# Fitting an antibody Fv to Plasmodium acylphosphatase

Let's begin with the surface our antibody covers on acylphosphatase from Plasmodium. A helix runs across it, presenting lysines and a glutamate alongside a tyrosine and a leucine. The loop leading into that helix offers a phenylalanine, and nearby loops add further polar and nonpolar groups.

Here is the target: MHIRPYISSFLLFPQTKLWSNNNFLKGFCNSSKMIYSFDFEVFGKVQGVFFRKYTKLEADKLNIRGYVQNTDRNTVVVRAESNNKESLEQFKNFLTRIGSPSSRIDKCVVTNSQIVDTYSSNDFFIKR

And here is our starting Fv: VH: EVQLVQSGAEVKKPGSSVKVSCKASGGTFSRPEYSWVRQAPGQGLEWMGAIIPYIDYTNYAQKFQGRVTITADESTSTAYMELSSLRSEDTAVYYCARLDYGGTALGYWGQGTLVTVSS VL: NFMLTQPHSVSESPGKTVTISCTRSSGSIDSSYVQWYQQRPGSAPTTVIYENNKRPSGVPDRFSGSIDSSSNSASLTISGLKTEDEADYYCQSYDDILWIWVFGGGTKLTVL

Predicted complex (target, then binder):
């Protein structure tokens, strides 16, 4: 019966570009691309095994912005932002199933999911 | 069970280049980081650089920037280190090594390759 | 980047205990794990300590590693010295900002 309760969160478009020339028209052609933002927490043997290094390398390959950080509870937290859903799906697969060579991933939990108007950073960085 | 087998000793003239190979067996090749470490006669260990093959990541010690090139061939499971513009002070044993022990230590080492640079 | 400083040589008699120091020049010794390698003449290095104080399988428990944050240093301690322990010993750590490996200068251990 009820099938689409949260379509409104996908409909928080359109944060228009602030250009006023031909670049605005290119930006308008790209305005249908939403910036998807996810936060993850990764559990397992994920600290001291170069997990953050491999996570940054994967993010850079996929042109994903955000950060990766060790927590004081032996987990790793990740923010991943992109306008490319396929890249984010590949990145989630890395966080869930692949990791670094010496890591063991017990689970990966999505702790936040949203659509944002702007990227939170210019790159993907290791947050200390 | 992981083994790293290096190419044989070489004698080189100053100004030339050397390319040392490191063939890995007994595990996956493409995802671990492989390091190159050299040791001049009577001297300590000196890290030169590293590669992660599957993503083509390389990093070099500043001292070797511009002279060293580290590559990998996934089809042969072989890493390479090429050092150009050789000088007599480049005479050393060159090791390849791979991470082990939770990813913190260079747990697998090749047998070493002596490169002698002399006129 | 940082340097790791070791004494050039140490010596001690069989059955005694020796400690080899490894002092980090900048940044905290606690920021990355410290490894220790043993190298006999003509051979590649082998790991005797990883993750500050862990031993690989086959390394005797008379080998131990420790960290002293107040002196910004690591130590390798070998108790019950045997003549077979005569070797060069290197500490190593990792700069996780520059992604480089840093070796100490090495210590020649002589067992008299």
């Amino acid at each position: 019966m009820h099938i689409r309760p949260y379509i409104s969160s996908f409909l928080l478009f359109p944060q228009t570009k602030l250009w006023s020339n031909n670049n605005f028209l290119k930006g308008f052609c790209n305005s249908s691309k939403m910036i998807y933002s996810f936060d993850f927490e990764v559990f397992g043997k994920v600290q001291g095994v170069f997990f953050r290094k491999y996570t940054k390398l994967e993010a850079d390959k996929l042109n994903i912005r955000g950060y990766v950080q060790n927590t004081d509870r032996n987990t790793v937290v990740v923010r991943a932002e992109s306008n490319n859903k396929e890249s984010l799906e590949q990145f989630k697969n890395f966080l869930t199933r692949i990791g670094s060579p010496s890591s063991r991933i017990d689970k990966c939990v999505v702790t936040n999911s949203q659509i944002v108007d702007t990227y939170s950073s210019n790159d993907f960085f290791i947050k200390r | 069970e992981v083994q790293l087998v290096q190419s044989g000793a070489e004698v080189k003239k100053p100004g030339s280049s050397v390319k040392v190979s490191c063939k890995a067996s007994g595990g996956t090749f493409s995802r671990p980081e492989y390091s190159w470490v050299r040791q001049a006669p009577g001297q300590g260990l000196e890290w030169m650089g590293a590669i992660i093959p599957y993503i083509d990541y390389t990093n070099y010690a500043q001292k070797f920037q511009g002279r060293v090139t580290i590559t990998a061939d996934e089809s042969t499971s072989t890493a390479y280190m090429e050092l150009s513009s050789l000088r007599s002070e480049d005479t050393a044993v060159y090791y390849c090594a791979r991470l082990d022990y939770g990813g913190t230590a260079l747990g697998y080492w090749g047998q070493g390759t002596l490169v002698t640079v002399s006129s | 980047n940082f340097m790791l400083t070791q004494p050039h040589s140490v010596s001690e008699s069989p059955g005694k205990t020796v400690t080899i120091s490894c002092t980090r020049s900048s940044g905290s010794i606690d920021s990355s794990y410290v490894q220790w390698y043993q190298q006999r003449p003509g051979s590649a290095p082998t790991t005797v300590i990883y993750e500050n104080n862990k031993r690989p399988s086959g390394v005797p428990d008379r080998f131990s590693g420790s960290i002293d944050s107040s002196s910004n240093s690591a130590s390798l301690t070998i108790s019950g010295l045997k003549t077979e322990d005569e070797a060069d010993y290197y500490c190593q750590s990792y700069d996780d900002i520059l992604w480089i490996w840093v070796f100490g200068g090495g210590t020649k251990l002589t067992v008299l």

Every structure you meet here, and every gain, loss or tie, is a computed estimate rather than a measurement. Binder residues carry H: for the heavy chain or L: for the light, and residues without a prefix belong to the target. Numbering runs sequentially along each chain and follows no antibody scheme. Each trial is compared with the best design so far, which we'll call the working design.

## L:Tyr94Met

We start in CDR-L3, replacing L:Tyr94 with methionine. The tyrosine rests against the target's Phe50 and hydrogen-bonds to Lys53.

The variant's predicted engagement with the target fades sharply. It has no reliable bound pose, so we must reason from what is removed: methionine is hydrophobic, but lacks the ring and hydroxyl that probably suit this spot. We keep tyrosine.

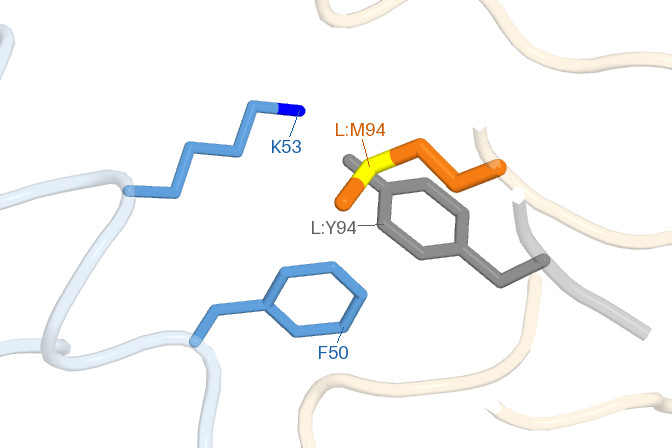
L:Tyr94Met is shown with the old side chain in gray, the new one in orange, and the target's Phe50 and Lys53 in blue. The close-ups each come from a single predicted structure, whose polar contacts are dashed; the discussion ignores those that don't recur across predictions.

## L:Trp99Gln

In the same loop, L:Trp99 becomes glutamine. The tryptophan lies across Lys53, Lys56 and Leu57 on the helix and reaches Ile126.

If we make this replacement, the binder is expected to bind far worse, and it cannot be placed on the target with confidence. Remember that a lysine has a long hydrocarbon stem. A broad indole ring plausibly covers those stems in a way that a small, polar amide cannot. Tryptophan stays.

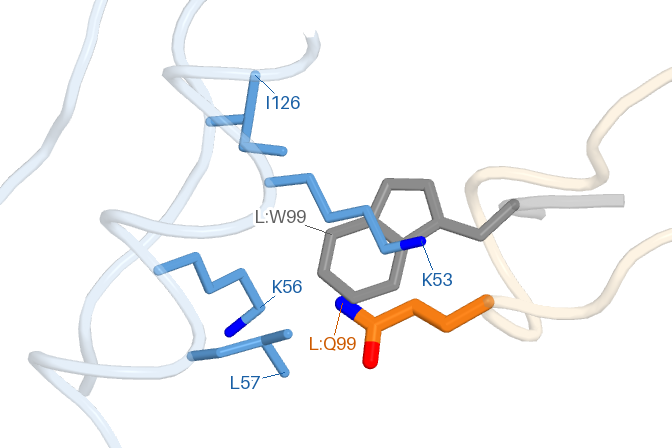
L:Trp99Gln appears beside the target's Lys53, Lys56, Leu57 and Ile126.

## L:Tyr33Thr and L:Trp99Asp

Now that same tryptophan becomes aspartate, while L:Tyr33, which grazes Gly48 from CDR-L1, becomes threonine.

Carrying both, the binder is predicted to bind far worse than the working design, again without a trustworthy pose. You might expect an acid to suit those lysines, but any attraction seems insufficient. We can't divide the blame, though the previous trial suggests that losing the indole could be enough. Neither replacement is kept.

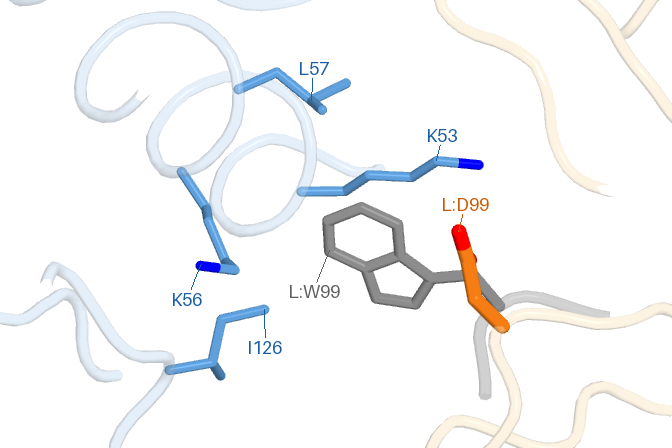
L:Trp99Asp is laid onto the earlier design's pose, with the target's Lys53, Lys56, Leu57 and Ile126.

## H:Arg31Lys

Over in CDR-H1, H:Arg31 becomes lysine. The arginine's backbone hydrogen-bonds to the target's Tyr54, and its side chain to the backbone of Gly99.

This variant's modelled engagement falls steeply, leaving no dependable pose. Since the positive charge is preserved, I infer that arginine's reach or hydrogen-bonding geometry matters. We keep arginine.

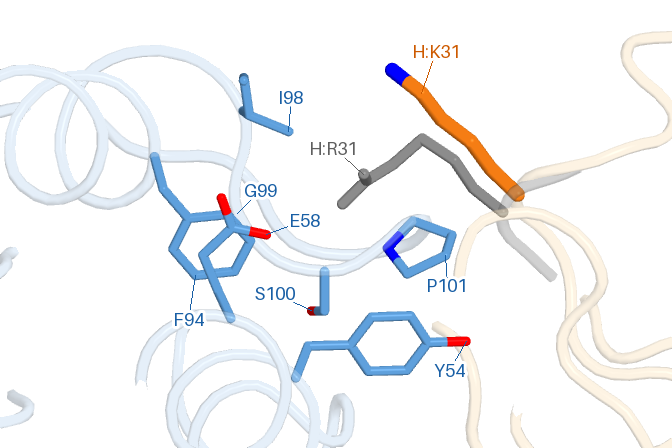
H:Arg31Lys is shown among target residues including Tyr54, Glu58, Ile98 and Gly99.

## H:Gly103Ile

In CDR-H3, isoleucine replaces H:Gly103, whose backbone hydrogen-bonds to Ser102.

The variant's predicted hold on the target weakens. The isoleucine finds no lasting contact, and the bond to Ser102 is gone, although H:Tyr101 now leans on Phe50 and the target's Tyr54, hydrogen-bonding to the latter. A bulky side chain branched next to the backbone may rearrange the loop at a net cost. Glycine stays.

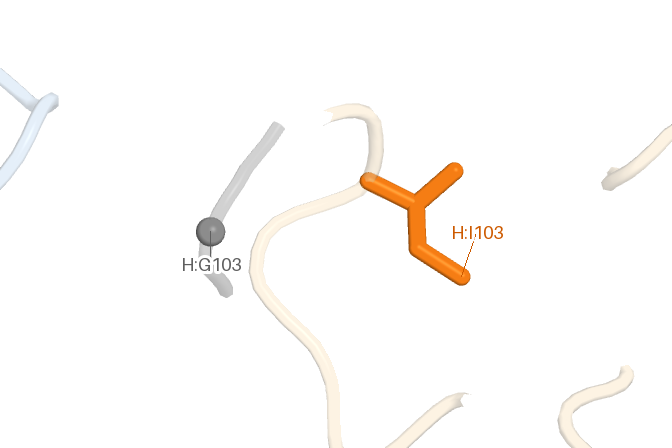
H:Gly103Ile is shown with the old binder laid onto the new pose and no target residue near enough to draw.

## H:Arg31Leu

We return to H:Arg31, with its hydrogen bonds to the target's Tyr54 and Gly99, and try leucine.

With this replacement made, the binder is predicted to bind far worse, and no convincing pose emerges. Leucine's side chain cannot hydrogen-bond at all. Taken with the lysine result, this points toward a need for arginine's guanidinium group, so we leave it in place.

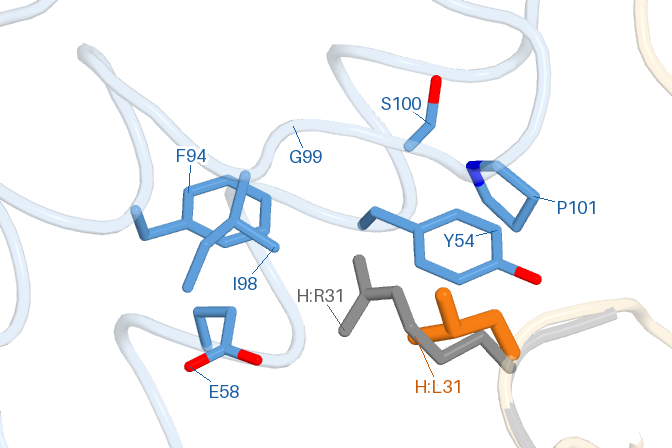
H:Arg31Leu is laid onto the earlier design's pose, near target residues including Tyr54, Glu58, Ile98 and Gly99.

## H:Ile55Val

In CDR-H2, H:Ile55 sits against Leu57 and Lys61 on the helix. Valine shortens it by one carbon.

Carrying H:Ile55Val, the binder is predicted to bind better than the working design, and takes its place. Valine touches the same residues. Elsewhere, H:Gly102 gains a backbone-to-backbone hydrogen bond with Pro101, and L:Lys54 comes near the like-charged Lys45. The benefit may come from a small shift in how the Fv sits, since the local contacts don't explain it.

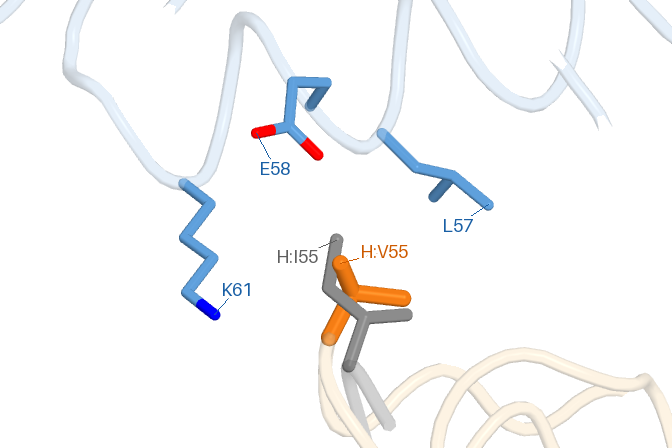
H:Ile55Val appears with the target's Leu57, Glu58 and Lys61.

## L:Trp99Gln, revisited

We try glutamine at L:Trp99 in this new background, where the tryptophan covers Lys53, Leu57 and Ile126.

The replacement is worth a look because it again severely impairs predicted binding. This time we have a pose: glutamine still touches Lys53, but loses Leu57 and Ile126. That supports the idea that broad hydrophobic coverage matters here. We keep tryptophan.

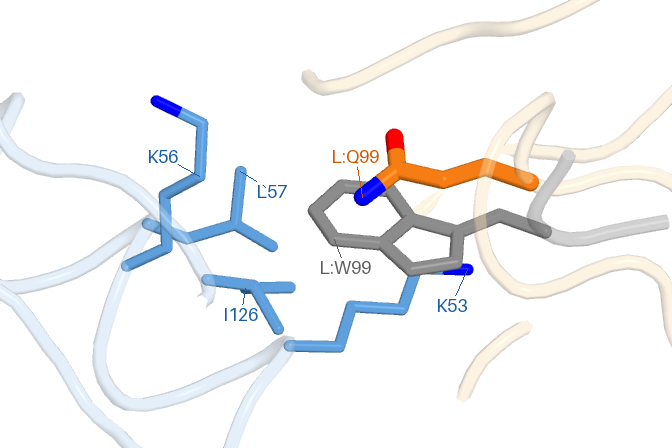
L:Trp99Gln is shown against the target's Lys53, Lys56, Leu57 and Ile126.

## H:Thr104Val

Next, H:Thr104, which touches Phe50 from CDR-H3, becomes valine, trading a hydroxyl for a methyl.

The variant's predicted engagement remains about steady. Valine meets Val49 as well as Phe50, while H:Val55 loses touch with Lys61. Perhaps these changes offset each other. The working design keeps threonine.

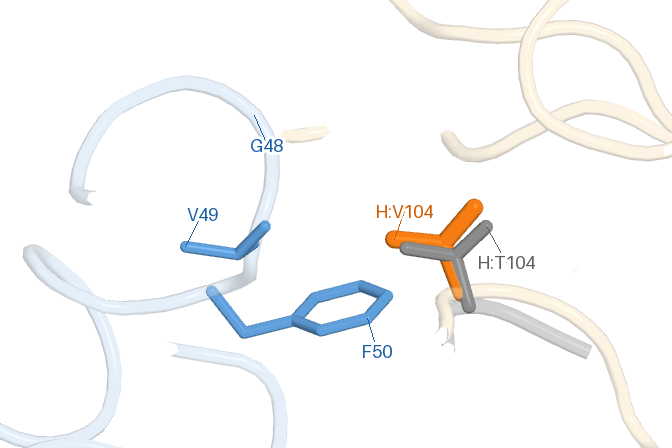
H:Thr104Val sits beside the target's Gly48, Val49 and Phe50.

## L:Glu51Tyr

In CDR-L2, tyrosine replaces L:Glu51, which forms a salt bridge with Lys45 on a target strand.

If we make this replacement, the binder is expected to bind worse. Tyrosine hydrogen-bonds to the backbone of Gly48, but the salt bridge goes. So does the packing of H:Val55 on Lys61, H:Leu99 on Phe50 and H:Tyr101 on Pro101. The new bond apparently cannot repay those losses, and glutamate stays.

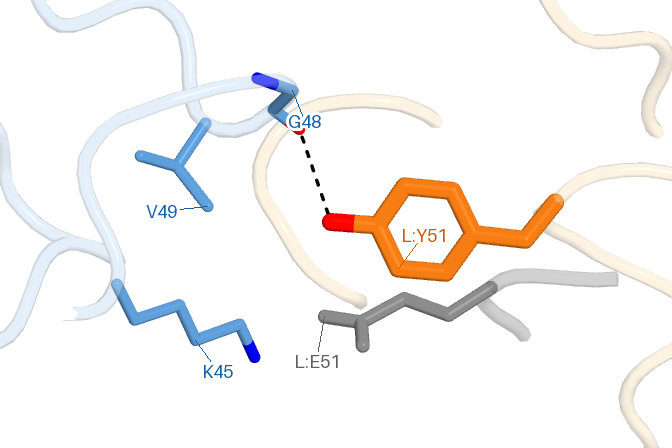
L:Glu51Tyr is shown with the target's Lys45, Gly48 and Val49.

## H:Asp100Thr and L:Asp30Gly

Here H:Asp100, which only brushes Ser102, becomes threonine, and L:Asp30, which has no persistent target contact, becomes glycine.

Carrying the pair, the binder is predicted to bind better than the working design, so both go forward. The contacts don't tell us why: threonine still only brushes Ser102, and glycine picks up nothing steady. Removing the charges might alter loop shape or lower the cost of shedding water, but we can't credit either replacement alone.

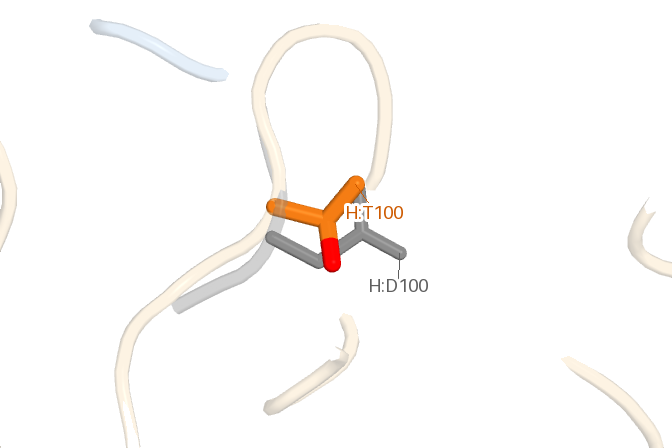
H:Asp100Thr is shown with no target residue close enough to draw.

## H:Gly103Glu and L:Tyr33Arg

Now glutamate replaces H:Gly103, the backbone partner of Ser102, and arginine replaces L:Tyr33, which at this point rests on Gly48.

This pair is interesting because it hardly moves predicted binding. Glutamate preserves the backbone bond that isoleucine lost, so that bond doesn't appear to require glycine. Arginine hydrogen-bonds to the backbones of Gln47 and Gly48, but brings a positive charge near Lys45, possibly cancelling the benefit. Neither is carried forward.

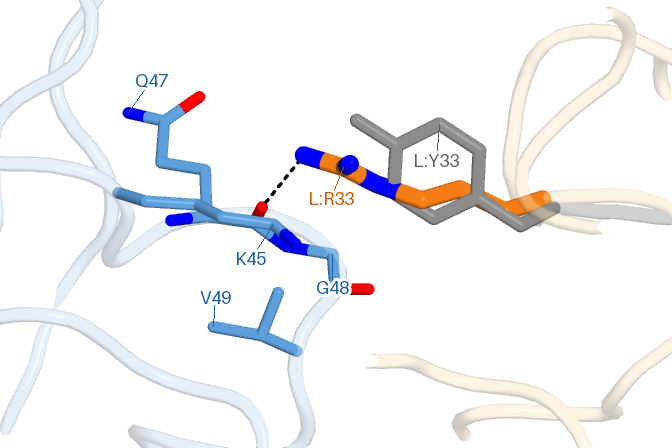
L:Tyr33Arg appears with the target's Lys45, Gln47, Gly48 and Val49.

## H:Val55Phe

Back at the helix, H:Val55 currently touches just Leu57. We replace it with phenylalanine.

The variant's predicted engagement intensifies, and it becomes the working design. The ring spreads over the target's Tyr54, Leu57, Glu58 and Lys61, although the binder's own H:Tyr54 loses its hydrogen bond to Glu58. Wider packing probably outweighs that loss. Size alone can't be the rule, since valine beat isoleucine, so shape presumably counts too.

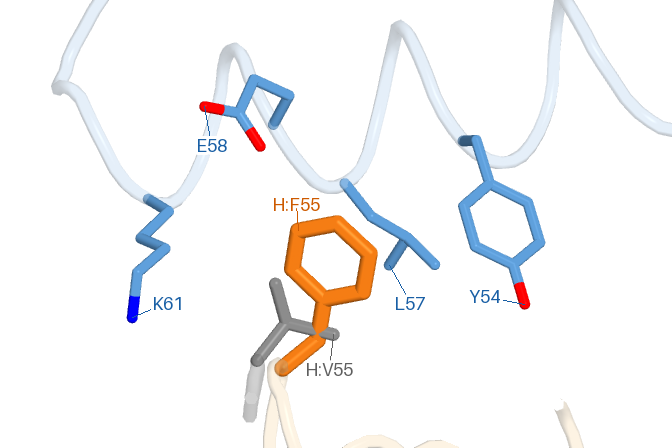
H:Val55Phe is shown against the target's Tyr54, Leu57, Glu58 and Lys61.

## H:Phe55Leu and H:Leu99Gln

That phenylalanine, lying along the helix, now becomes leucine, while H:Leu99, which contacts Phe50, becomes glutamine.

With both made, the binder is expected to bind about equally well. H:Leu55 keeps the target's Tyr54, Leu57 and Glu58, but not Lys61. H:Gln99 leaves Phe50, hydrogen-bonds to the target's Tyr54 and touches Pro101. Meanwhile H:Tyr54 gives up Lys61 to pack against and hydrogen-bond with Glu58. These trades may balance, though neither replacement is tested alone. The working design is unchanged.

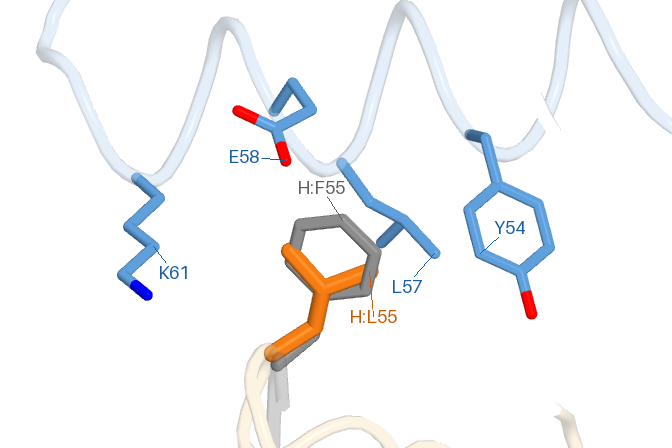
H:Phe55Leu appears beside the target's Tyr54, Leu57, Glu58 and Lys61.

## L:Lys54Arg

In CDR-L2, L:Lys54 sits near another positive charge, the target's Lys45. We make it arginine.

Carrying L:Lys54Arg, the binder is predicted to bind much like the working design. Arginine makes no stable contact with the target, which suggests that the repulsion cost little to begin with. Lysine stays.

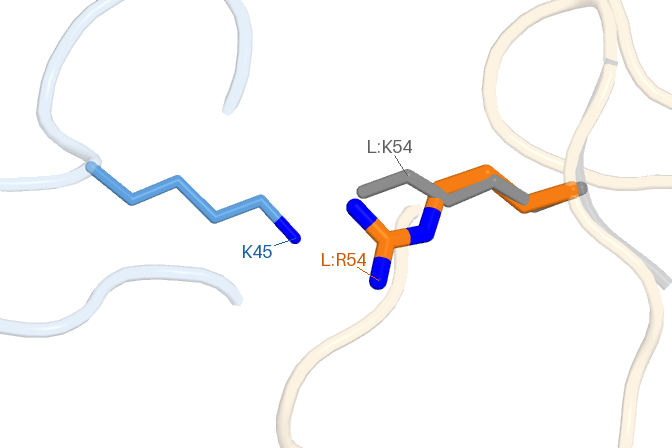
L:Lys54Arg is shown with the target's Lys45.

## H:Gly102Ile

Isoleucine now replaces H:Gly102, whose backbone hydrogen-bonds to Lys45 and to the backbone of Pro101.

This one deserves a look because it leaves predicted binding about where it was. Yet the isoleucine has no consistent target contact, and H:Tyr101 slips off Pro101. The contacts don't explain the tie, though it hints that these bonds are dispensable. We keep glycine.

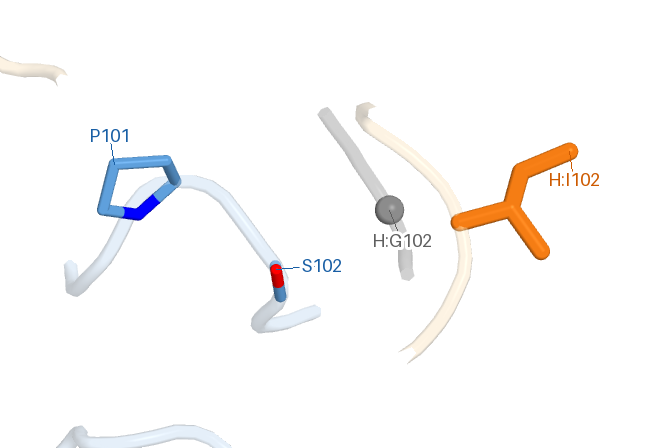
H:Gly102Ile appears near the target's Pro101 and Ser102.

## H:Tyr101Arg and L:Lys54Ile

H:Tyr101, resting on Pro101, becomes arginine, and L:Lys54, the neighbor of Lys45, becomes isoleucine.

The variant's computed engagement holds roughly steady. Arginine only skims Pro101, and isoleucine removes the like-charge pairing without settling on the target. Perhaps small effects cancel, or neither position matters much. We adopt neither.

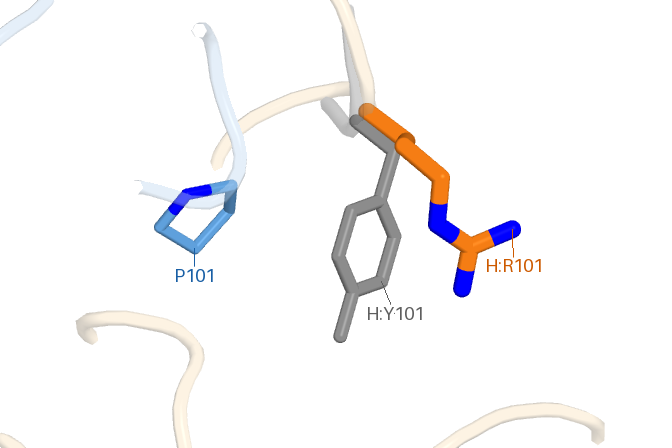
H:Tyr101Arg is shown beside the target's Pro101.

## The design with H:Ile55Phe, H:Asp100Thr and L:Asp30Gly

Our best design overall carries H:Ile55Phe, reached by way of valine, together with H:Asp100Thr and L:Asp30Gly. It is predicted to bind far better than the start, and its interface is modelled with confidence.

Here is its sequence: VH: EVQLVQSGAEVKKPGSSVKVSCKASGGTFSRPEYSWVRQAPGQGLEWMGAIIPYFDYTNYAQKFQGRVTITADESTSTAYMELSSLRSEDTAVYYCARLTYGGTALGYWGQGTLVTVSS VL: NFMLTQPHSVSESPGKTVTISCTRSSGSIGSSYVQWYQQRPGSAPTTVIYENNKRPSGVPDRFSGSIDSSSNSASLTISGLKTEDEADYYCQSYDDILWIWVFGGGTKLTVL

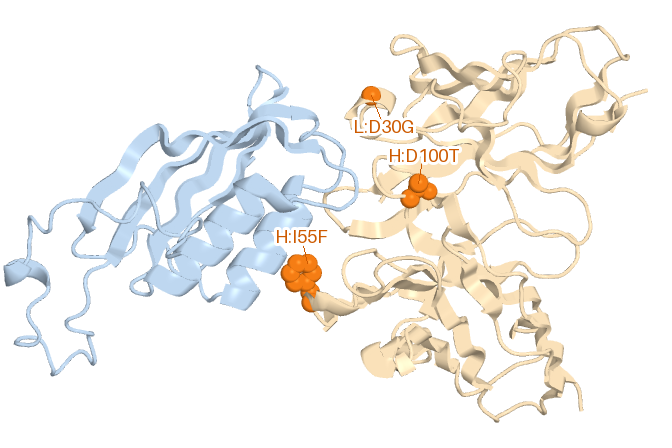
The whole final complex shows the target in pale blue and the binder in pale orange, with side chains that differ from the start as orange spheres.

## What this target wants

So what do the predictions favor? They favor aromatic side chains over the helix and the loop before it: tryptophan at L:99 across Lys53, Leu57 and Ile126, and tyrosine at L:94 against Phe50 and Lys53. At H:55 they favor a hydrophobic side chain that spreads along the helix, with phenylalanine retained and leucine comparable when paired with H:Gln99.

Around that packing, they favor particular polar partners. Keep arginine at H:31, which in the final model pairs with Glu58 and rests on Ile98, and glutamate at L:51, facing Lys45. Salt bridges from H:Glu33 to Lys53 and from L:Asp96 to Arg52 and Arg128 appear in both the starting and final models, though no trial tests them. At H:100 and L:30, where aspartates find no charged partner on the target, threonine and glycine are preferred as a pair.

The predictions leave some freedom at H:101, H:102, H:104 and L:54. They argue against smaller polar residues at L:99, methionine at L:94, lysine or leucine at H:31, tyrosine at L:51, and isoleucine at H:103.